# Fitting a nanobody to an acidic patch on a lipocalin-like protein

A surface crowded with carboxylates is an awkward thing to bind. Aspartate and glutamate are comfortable in water, and a binder has to repay them for the water it displaces. That was the problem posed by this site on a lipocalin-like domain-containing protein from Cyclobacteriaceae, where acidic loops and short helices sit among a few valines and asparagines.

The target sequence: MNRLPLFILILGLFSCNLDGNETSPSTNISVAELTEDLVQNSGLRVVQFIEDGVDETSDYTGFIFNFSTDGRVTATRNDQVVSGTYRVFRDDGETELAMIFPANSVLNEFTDDWYFRGKTNNRITFEDDDPDDDLDRIVFEY

The starting binder, a 113-residue nanobody: DVQLQASGGGSVQAGGSLRLSCVASQNISIFIRLGWYRQVPGSQRERVALILLDTIKYAGSVEGRFTISRDNAKNSIYLQMNNLKPEDSAVYYCRARSRKSYWGQGTQVTVSS

This is the structural model for those sequences.
């Protein structure tokens, strides 16, 4: 009964469903690398936005984010332009993206310190790392 | 600190109507999001209706049946629910957000077939 070889092949196939290199994600990114990812990949789009555990992604569909080397960030959708500021820094072993947008804008909820959680070829994931269990997440796609 | 008090829930037969009210402890004109959300045990909280600045949005399952409104003078947010269906049964929560999010305690809506 040749169950052992088949199980090995099945495990290999199931590993492919984990998207290869995503089984060892890195949350330890340098300020320089994260800043370059944000600045050089023009046209960042929000493909996931969760706040207080509620999926609000559809509210931001169509916004294009552009990060500039001078610490400015803009989000543009059709004829809307929302301007803010950002900085990337390390704190307590975490690399963070702080963004500030006007309080009376649709991007009010983006104003926070966002902790880097990982990236793929074309996606960057951030969370507001509050251990009190309400998920806050941004996923940018470029 | 803002406190939200939701009310108006209850039991109703399918096809019936209910009007939910949510009263804020202070001026609601400062919030950029005012909304109604619902949750069934074992499920994620779902957005039902939203006032986002000048835009109103509805979940597809309630569009045409539910109407969100506000009265700034009464610091109140409303949800008029018409043609109710058993799948509308849930605890309904109001929310107001600016820099912080404030949630009401919820009011139960039960629709029997």
């Amino acid at each position: 009964m040749n169950r052992l070889p088949l199980f090995i092949l099945i495990l290999g196939l199931f590993s492919c469903n984990l998207d290869g290199n995503e089984t060892s994600p890195s949350t330890n990114i340098s300020v320089a690398e994260l800043t370059e990812d944000l600045v050089q990949n023009s046209g960042l789009r929000v493909v996931q936005f969760i706040e207080d555990g509620v999926d609000e992604t559809s509210d931001y569909t169509g916004f294009i984010f552009n990060f500039s080397t001078d610490g400015r960030v803009t989000a543009t959708r059709n004829d809307q332009v929302v301007s803010g500021t950002y900085r990337v820094f390390r704190d307590d072993g975490e690399t963070e993206l702080a963004m500030i947008f006007p309080a009376n804008s649709v991007l009010n909820e983006f104003t926070d310190d966002w902790y880097f959680r990982g990236k793929t070829n074309n996606r960057i994931t951030f969370e507001d790392d509050d251990p009190d269990d309400d998920l806050d997440r941004i996923v940018f796609e470029y | 600190d803002v406190q939200l008090q939701a009310s108006g829930g209850g039991s109703v037969q399918a096809g019936g109507s209910l009007r939910l009210s949510c009263v804020a402890s202070q001026n609601i004109s400062i919030f950029i999001r005012l909304g109604w959300y619902r949750q069934v045990p074992g499920s994620q909280r779902e957005r039902v209706a939203l006032i986002l600045l000048d835009t109103i949005k509805y979940a597809g399952s309630v569009e045409g049946r539910f109407t969100i409104s506000r009265d700034n003078a009464k610091n109140s947010i409303y949800l008029q629910m018409n043609n109710l269906k058993p799948e509308d049964s849930a605890v309904y929560y109001c929310r107001a957000r600016s820099r912080k999010s404030y949630w009401g305690q919820g009011t139960q809506v039960t629709v029997s077939s």

Residues are numbered sequentially along each chain, without an antibody numbering scheme. All structures and effects on binding described here came from computer prediction, not from laboratory measurement. Each variant was built on the best design so far, the current lead, and compared with it.

1. The summary for Leu53→Tyr, in the binder's CDR2, was a large predicted setback. The leucine had rested against the target's Val106, whereas the tyrosine variant could not be placed on the target with confidence. The ring may have been too bulky, but without a reliable structure that remained a guess.

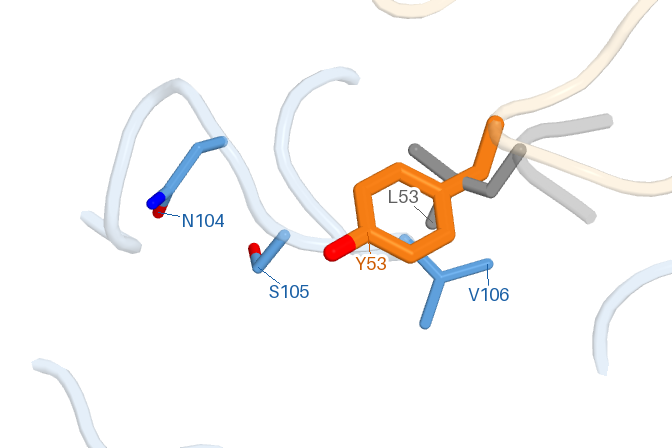
Leu53→Tyr near the target's Asn104, Ser105 and Val106, with the old side chain gray, the new one orange and target residues blue. These views use one predicted model apiece and draw its polar contacts as dashes; the description keeps to bonds found in a majority of the models.

2. With Ile32→Val in CDR1, the predicted grip on the target tightened. Valine, one carbon smaller, touched the target's Asn104 and Asn108 just as isoleucine had. Elsewhere, the binder's Trp103 settled against the target's Asp52, while its Arg97 stopped packing on the target's Glu51. The smaller side chain perhaps let the binder seat itself better, and this variant became the current lead.

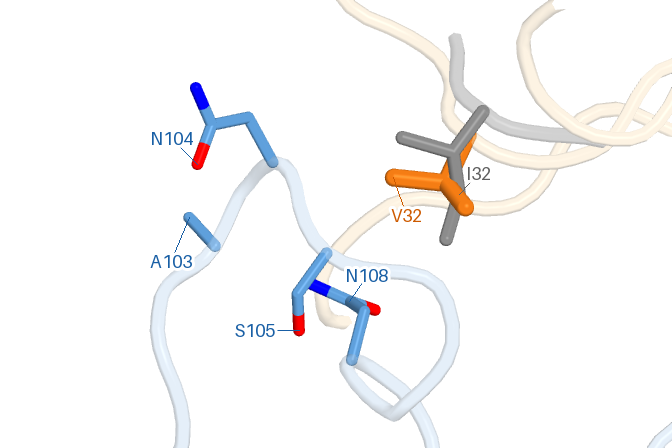
Ile32→Val beside the target's Asn104 and Asn108.

3. Basically, Arg33→Ile in CDR1 pushed predicted binding sharply downward. The arginine had formed salt bridges with the target's Glu56, Asp59 and Glu109 and a hydrogen bond to its Tyr60. Isoleucine kept only a nonpolar contact with Glu109, and the binder shifted position. A hydrocarbon side chain presumably had nothing to offer that cluster of negative charge.

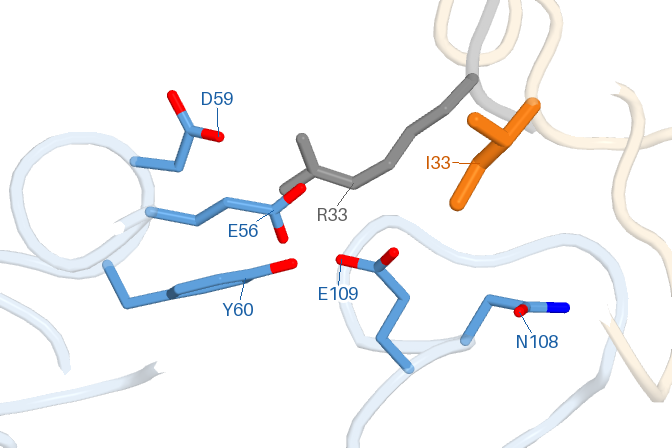
Arg33→Ile among the target's Glu56, Asp59, Tyr60 and Glu109.

4. After Ser98→Leu in CDR3, the modelled binder held on about as tightly as the current lead. Serine had only grazed the target's Asn108. Leucine made a backbone hydrogen bond to it and leaned on the target's Ala103, but the binder's Leu53 and Trp103 each gave up a contact. Gains and losses apparently cancelled, and the lead stayed as it was.

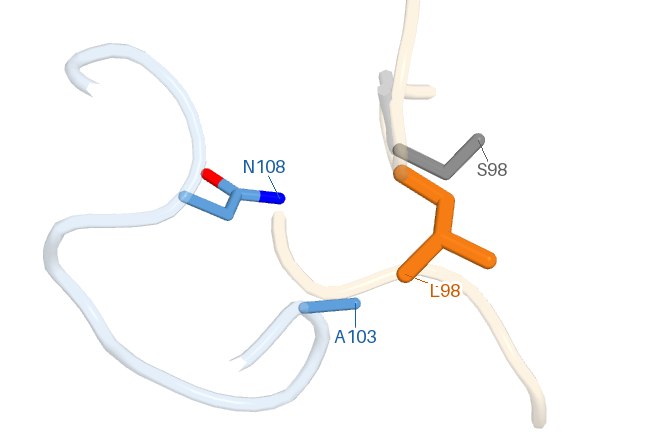
Ser98→Leu beside the target's Ala103 and Asn108.

5. The thing to know about Ile30→Asn in CDR1, combined with Ser98→Leu, was that the pair strengthened the predicted interaction. Position 30 made no steady target contact before or after. The binder's Leu98 again bonded to the target's Asn108 through its backbone, and the binder's Arg97 gained a hydrogen bond to that asparagine while losing a salt bridge to the target's Glu109. Since Leu98 alone had been neutral, Asn30 probably helped indirectly, though it was never tried by itself. Both substitutions were carried forward.

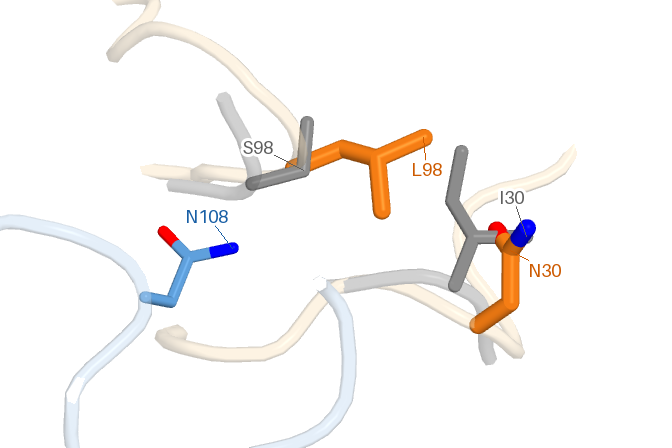
Ile30→Asn and Ser98→Leu, with the target's Asn108.

6. For Leu53→His together with Ser101→Lys in CDR3, the summary was a major predicted setback. Histidine exchanged leucine's packing on the target's Ser105 and Val106 for a hydrogen bond to the backbone of its Asn104. Lysine, replacing a serine that barely reached the target's Asp52, formed salt bridges with that residue, Glu51 and Asp136. Meanwhile the binder's Arg95 and Arg97 lost established salt bridges. This variant alone could not show which substitution was responsible.

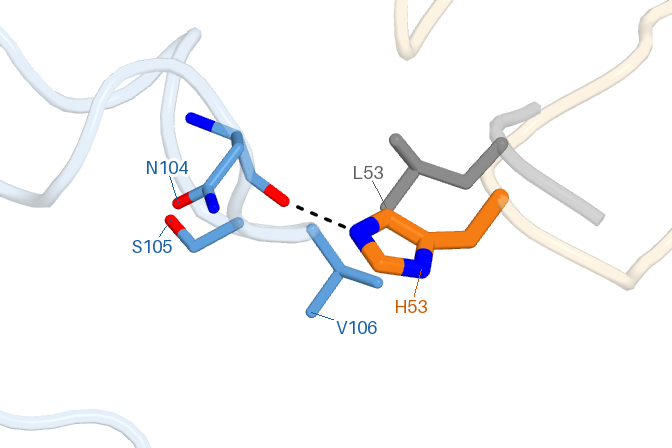
Leu53→His beside the target's Asn104, Ser105 and Val106.

7. With Arg33→Ser and Leu53→Gly, the predicted grip loosened drastically. No trustworthy arrangement of the complex emerged, so there were no new contacts to inspect. The pair removed both the charge facing the target's acidic cluster and the side chain covering its Val106, and either loss might have been enough.

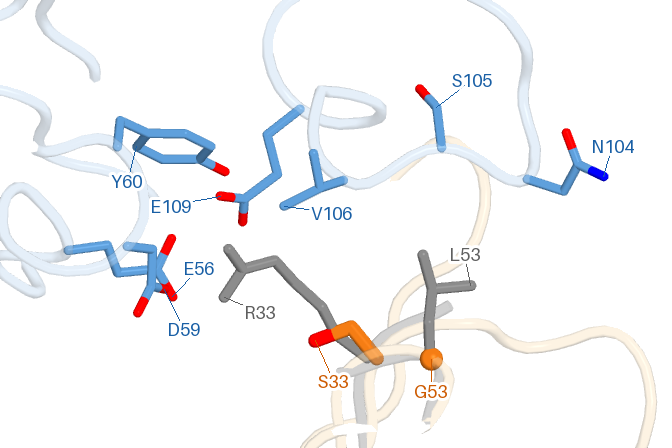
Arg33→Ser and Leu53→Gly laid onto the earlier design's pose, near the target's Glu56, Asp59, Val106 and Glu109.

8. Leu52→Ile in CDR2 nudged no charges around but pushed predicted binding downward. Both isomers packed against the target's Val106, and the binder's Arg99 even gained a contact with the target's Ala103. The contacts did not explain the decline, although isoleucine's branching close to the backbone may have suited the loop less well.

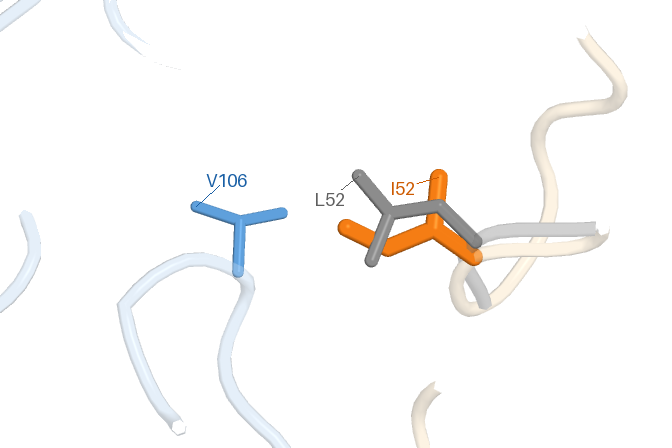
Leu52→Ile against the target's Val106.

9. After Arg95→Gly and Arg97→His in CDR3, the binder was predicted to hold on far more loosely than the current lead. Glycine lost the salt bridges to the target's Glu56 and Glu109. Histidine still reached the target's Asn108 and Glu109 but dropped the salt bridge to its Glu51. Removing so much positive charge was the likely cause, though the cost could not be divided between the substitutions.

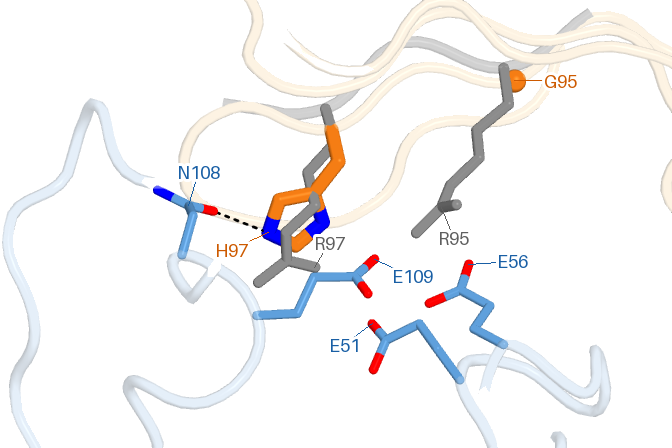
Arg95→Gly and Arg97→His near the target's Glu51, Glu56, Asn108 and Glu109.

10. The thing to know about Leu50→Tyr in CDR2 was that it strengthened the modelled interaction. Leucine had scarcely touched the target's Asp59, whereas tyrosine both packed against it and hydrogen-bonded to it. The binder's framework Arg47 also gained contacts with the target's Val54, Glu56 and the backbone of Asp55. Tyrosine's longer reach and hydroxyl plausibly suited a carboxylate better, and this variant became the lead.

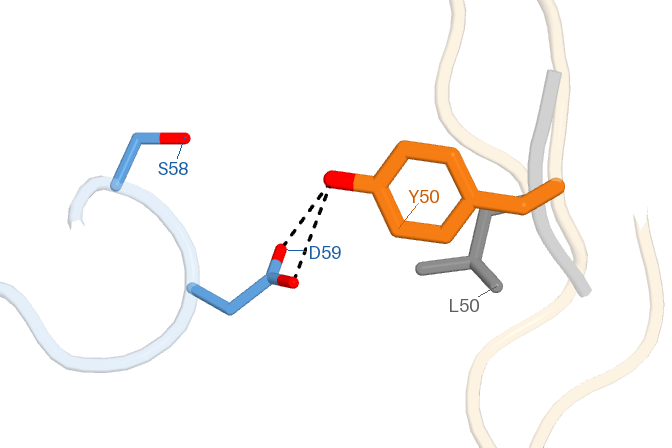
Leu50→Tyr beside the target's Ser58 and Asp59.

11. The summary for Tyr50→Leu with Thr55→Ser, both in CDR2, was a predicted setback. Restoring leucine erased the hydrogen bond and packing with the target's Asp59, along with the contacts the binder's Arg47 had just gained. Position 55 had no steady hold on the target with either side chain. Given the previous variant, losing the tyrosine was the likelier explanation.

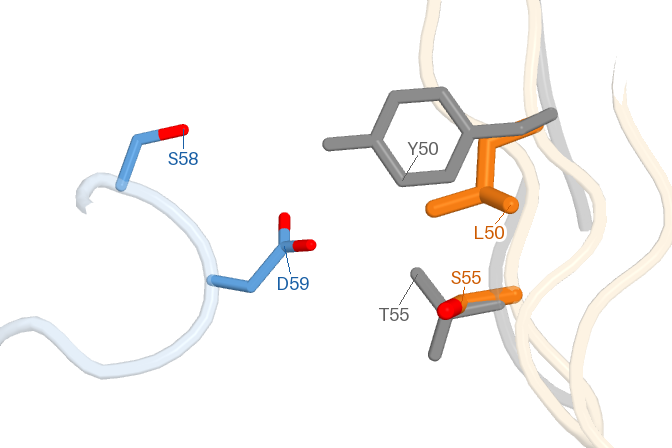
Tyr50→Leu and Thr55→Ser, with the target's Ser58 and Asp59.

12. The predicted grip of the Arg33→Tyr variant loosened greatly. Tyrosine merely brushed the target's Glu56 and Glu109, replacing none of arginine's salt bridges or its hydrogen bond to the target's Tyr60. The binder's Tyr37 and Arg47 formed new bonds to Glu56, but these did not compensate. A neutral hydroxyl seemed a poor stand-in for a positive charge here.

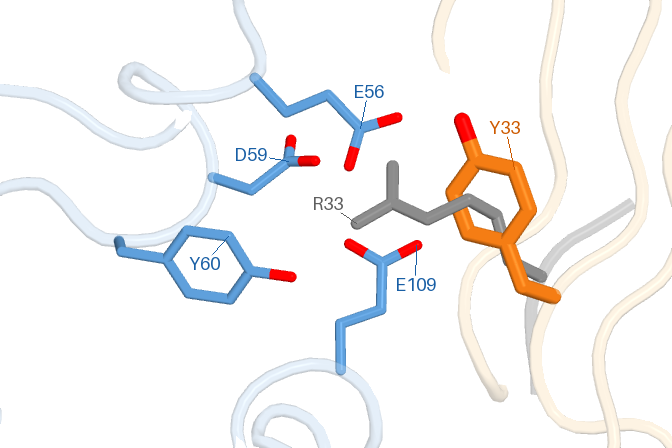
Arg33→Tyr among the target's Glu56, Asp59, Tyr60 and Glu109.

13. Basically, Ser101→Lys on its own drove predicted binding steeply downward. Where serine had hardly touched the target, lysine formed salt bridges with its Glu51 and Asp52. However, the binder's Arg47 lost its bond to the target's Asp55 backbone, and the binder's Leu53 left the target's Ser105. The size of the drop was hard to explain from these contacts, though lysine may have crowded the neighbouring arginines. It could also have accounted for the result in variant 6.

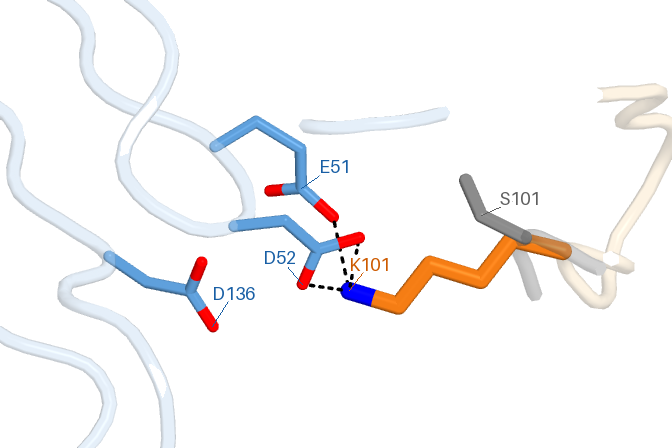
Ser101→Lys near the target's Glu51, Asp52 and Asp136.

14. After Val32→Met and Arg33→His, the modelled binder held on much more loosely than the current lead. Methionine touched the target's Asn104 in place of Asn108, and histidine retained only a hydrogen bond to the target's Glu109. Histidine is shorter than arginine and mostly uncharged at neutral pH, so the result fitted the earlier losses at position 33. Methionine's own effect was unknown.

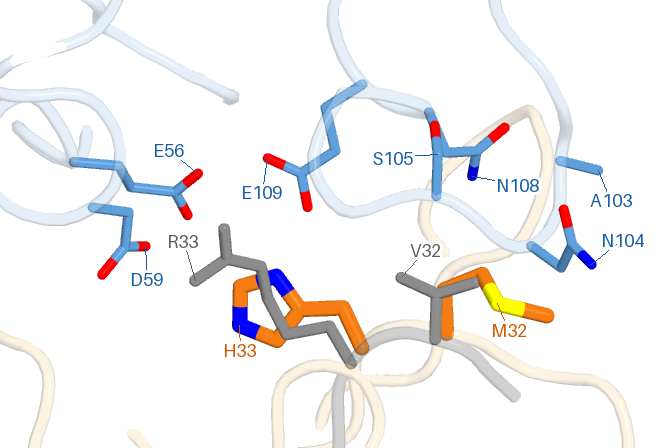
Val32→Met and Arg33→His near the target's Glu56, Asp59, Asn104, Asn108 and Glu109.

15. The thing to know about Leu98→Trp was that it left the predicted interaction essentially alone. Tryptophan kept the backbone hydrogen bond to the target's Asn108 and added packing on its Ala103 and Asn104. With serine, leucine and tryptophan faring alike in direct comparisons, this position appeared tolerant. The lead kept its leucine.

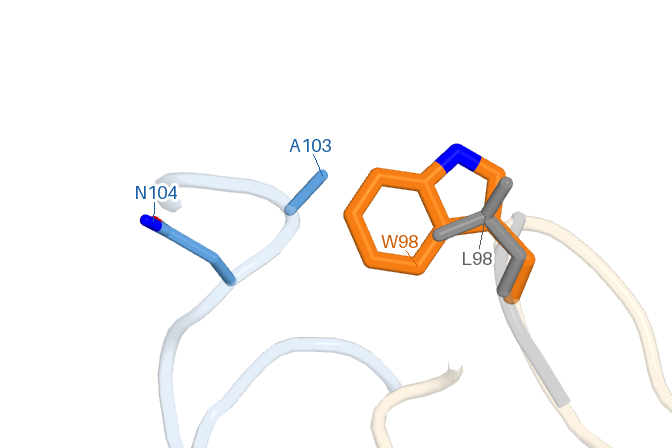
Leu98→Trp beside the target's Ala103 and Asn104.

16. The summary for Arg97→Lys was a predicted setback. Lysine preserved the salt bridge to the target's Glu51 but not the hydrogen bond to its Asn108, and the binder's Arg95 lost its salt bridge to the target's Glu109. Charge alone seemed insufficient, perhaps because arginine's broad guanidinium group can serve several partners at once.

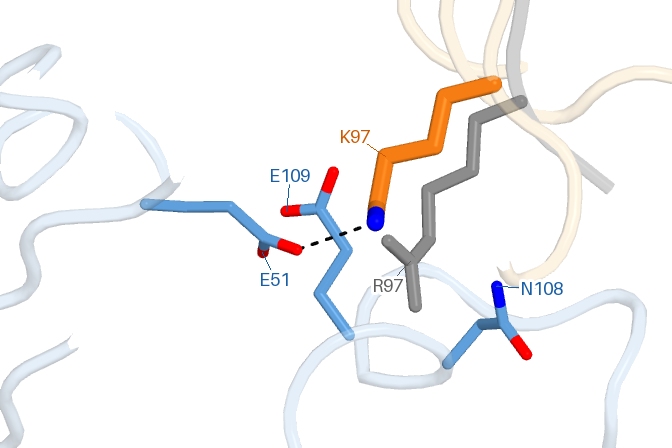
Arg97→Lys near the target's Glu51, Asn108 and Glu109.

The best design overall was variant 10, carrying Ile30→Asn, Ile32→Val, Leu50→Tyr and Ser98→Leu. It was predicted to bind far better than the starting nanobody, with a confidently modelled interface.

Its sequence: DVQLQASGGGSVQAGGSLRLSCVASQNISNFVRLGWYRQVPGSQRERVAYILLDTIKYAGSVEGRFTISRDNAKNSIYLQMNNLKPEDSAVYYCRARLRKSYWGQGTQVTVSS

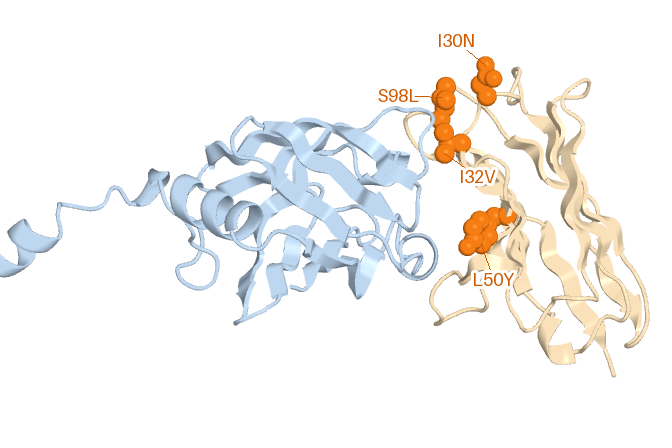
The final complex, with the target pale blue, the binder pale orange and the side chains that differ from the start as orange spheres.

For this target, the predictions favored precisely placed arginines. The binder's Arg33 faced the target's Glu56, Asp59 and Glu109, and every variant that replaced it fared far worse. Arg95 and Arg97 extended that network in CDR3, where even lysine at 97 fell short. Around the target's Asp59, the models favored tyrosine at binder position 50, alongside Arg47 and Lys57, which were never varied.

Among the binder's nonpolar contacts, the predictions favored leucines at 52 and 53 against the target's Val106, and a compact valine at 32 beside its Asn108. The binder's untested framework residues Tyr37, Arg45 and Trp103 covered the target's Val54, while position 98 allowed some freedom. The models argued against stripping out the arginines, putting isoleucine at 52 or tyrosine at 53, and adding lysine at 101, where new salt bridges came with much weaker predicted binding.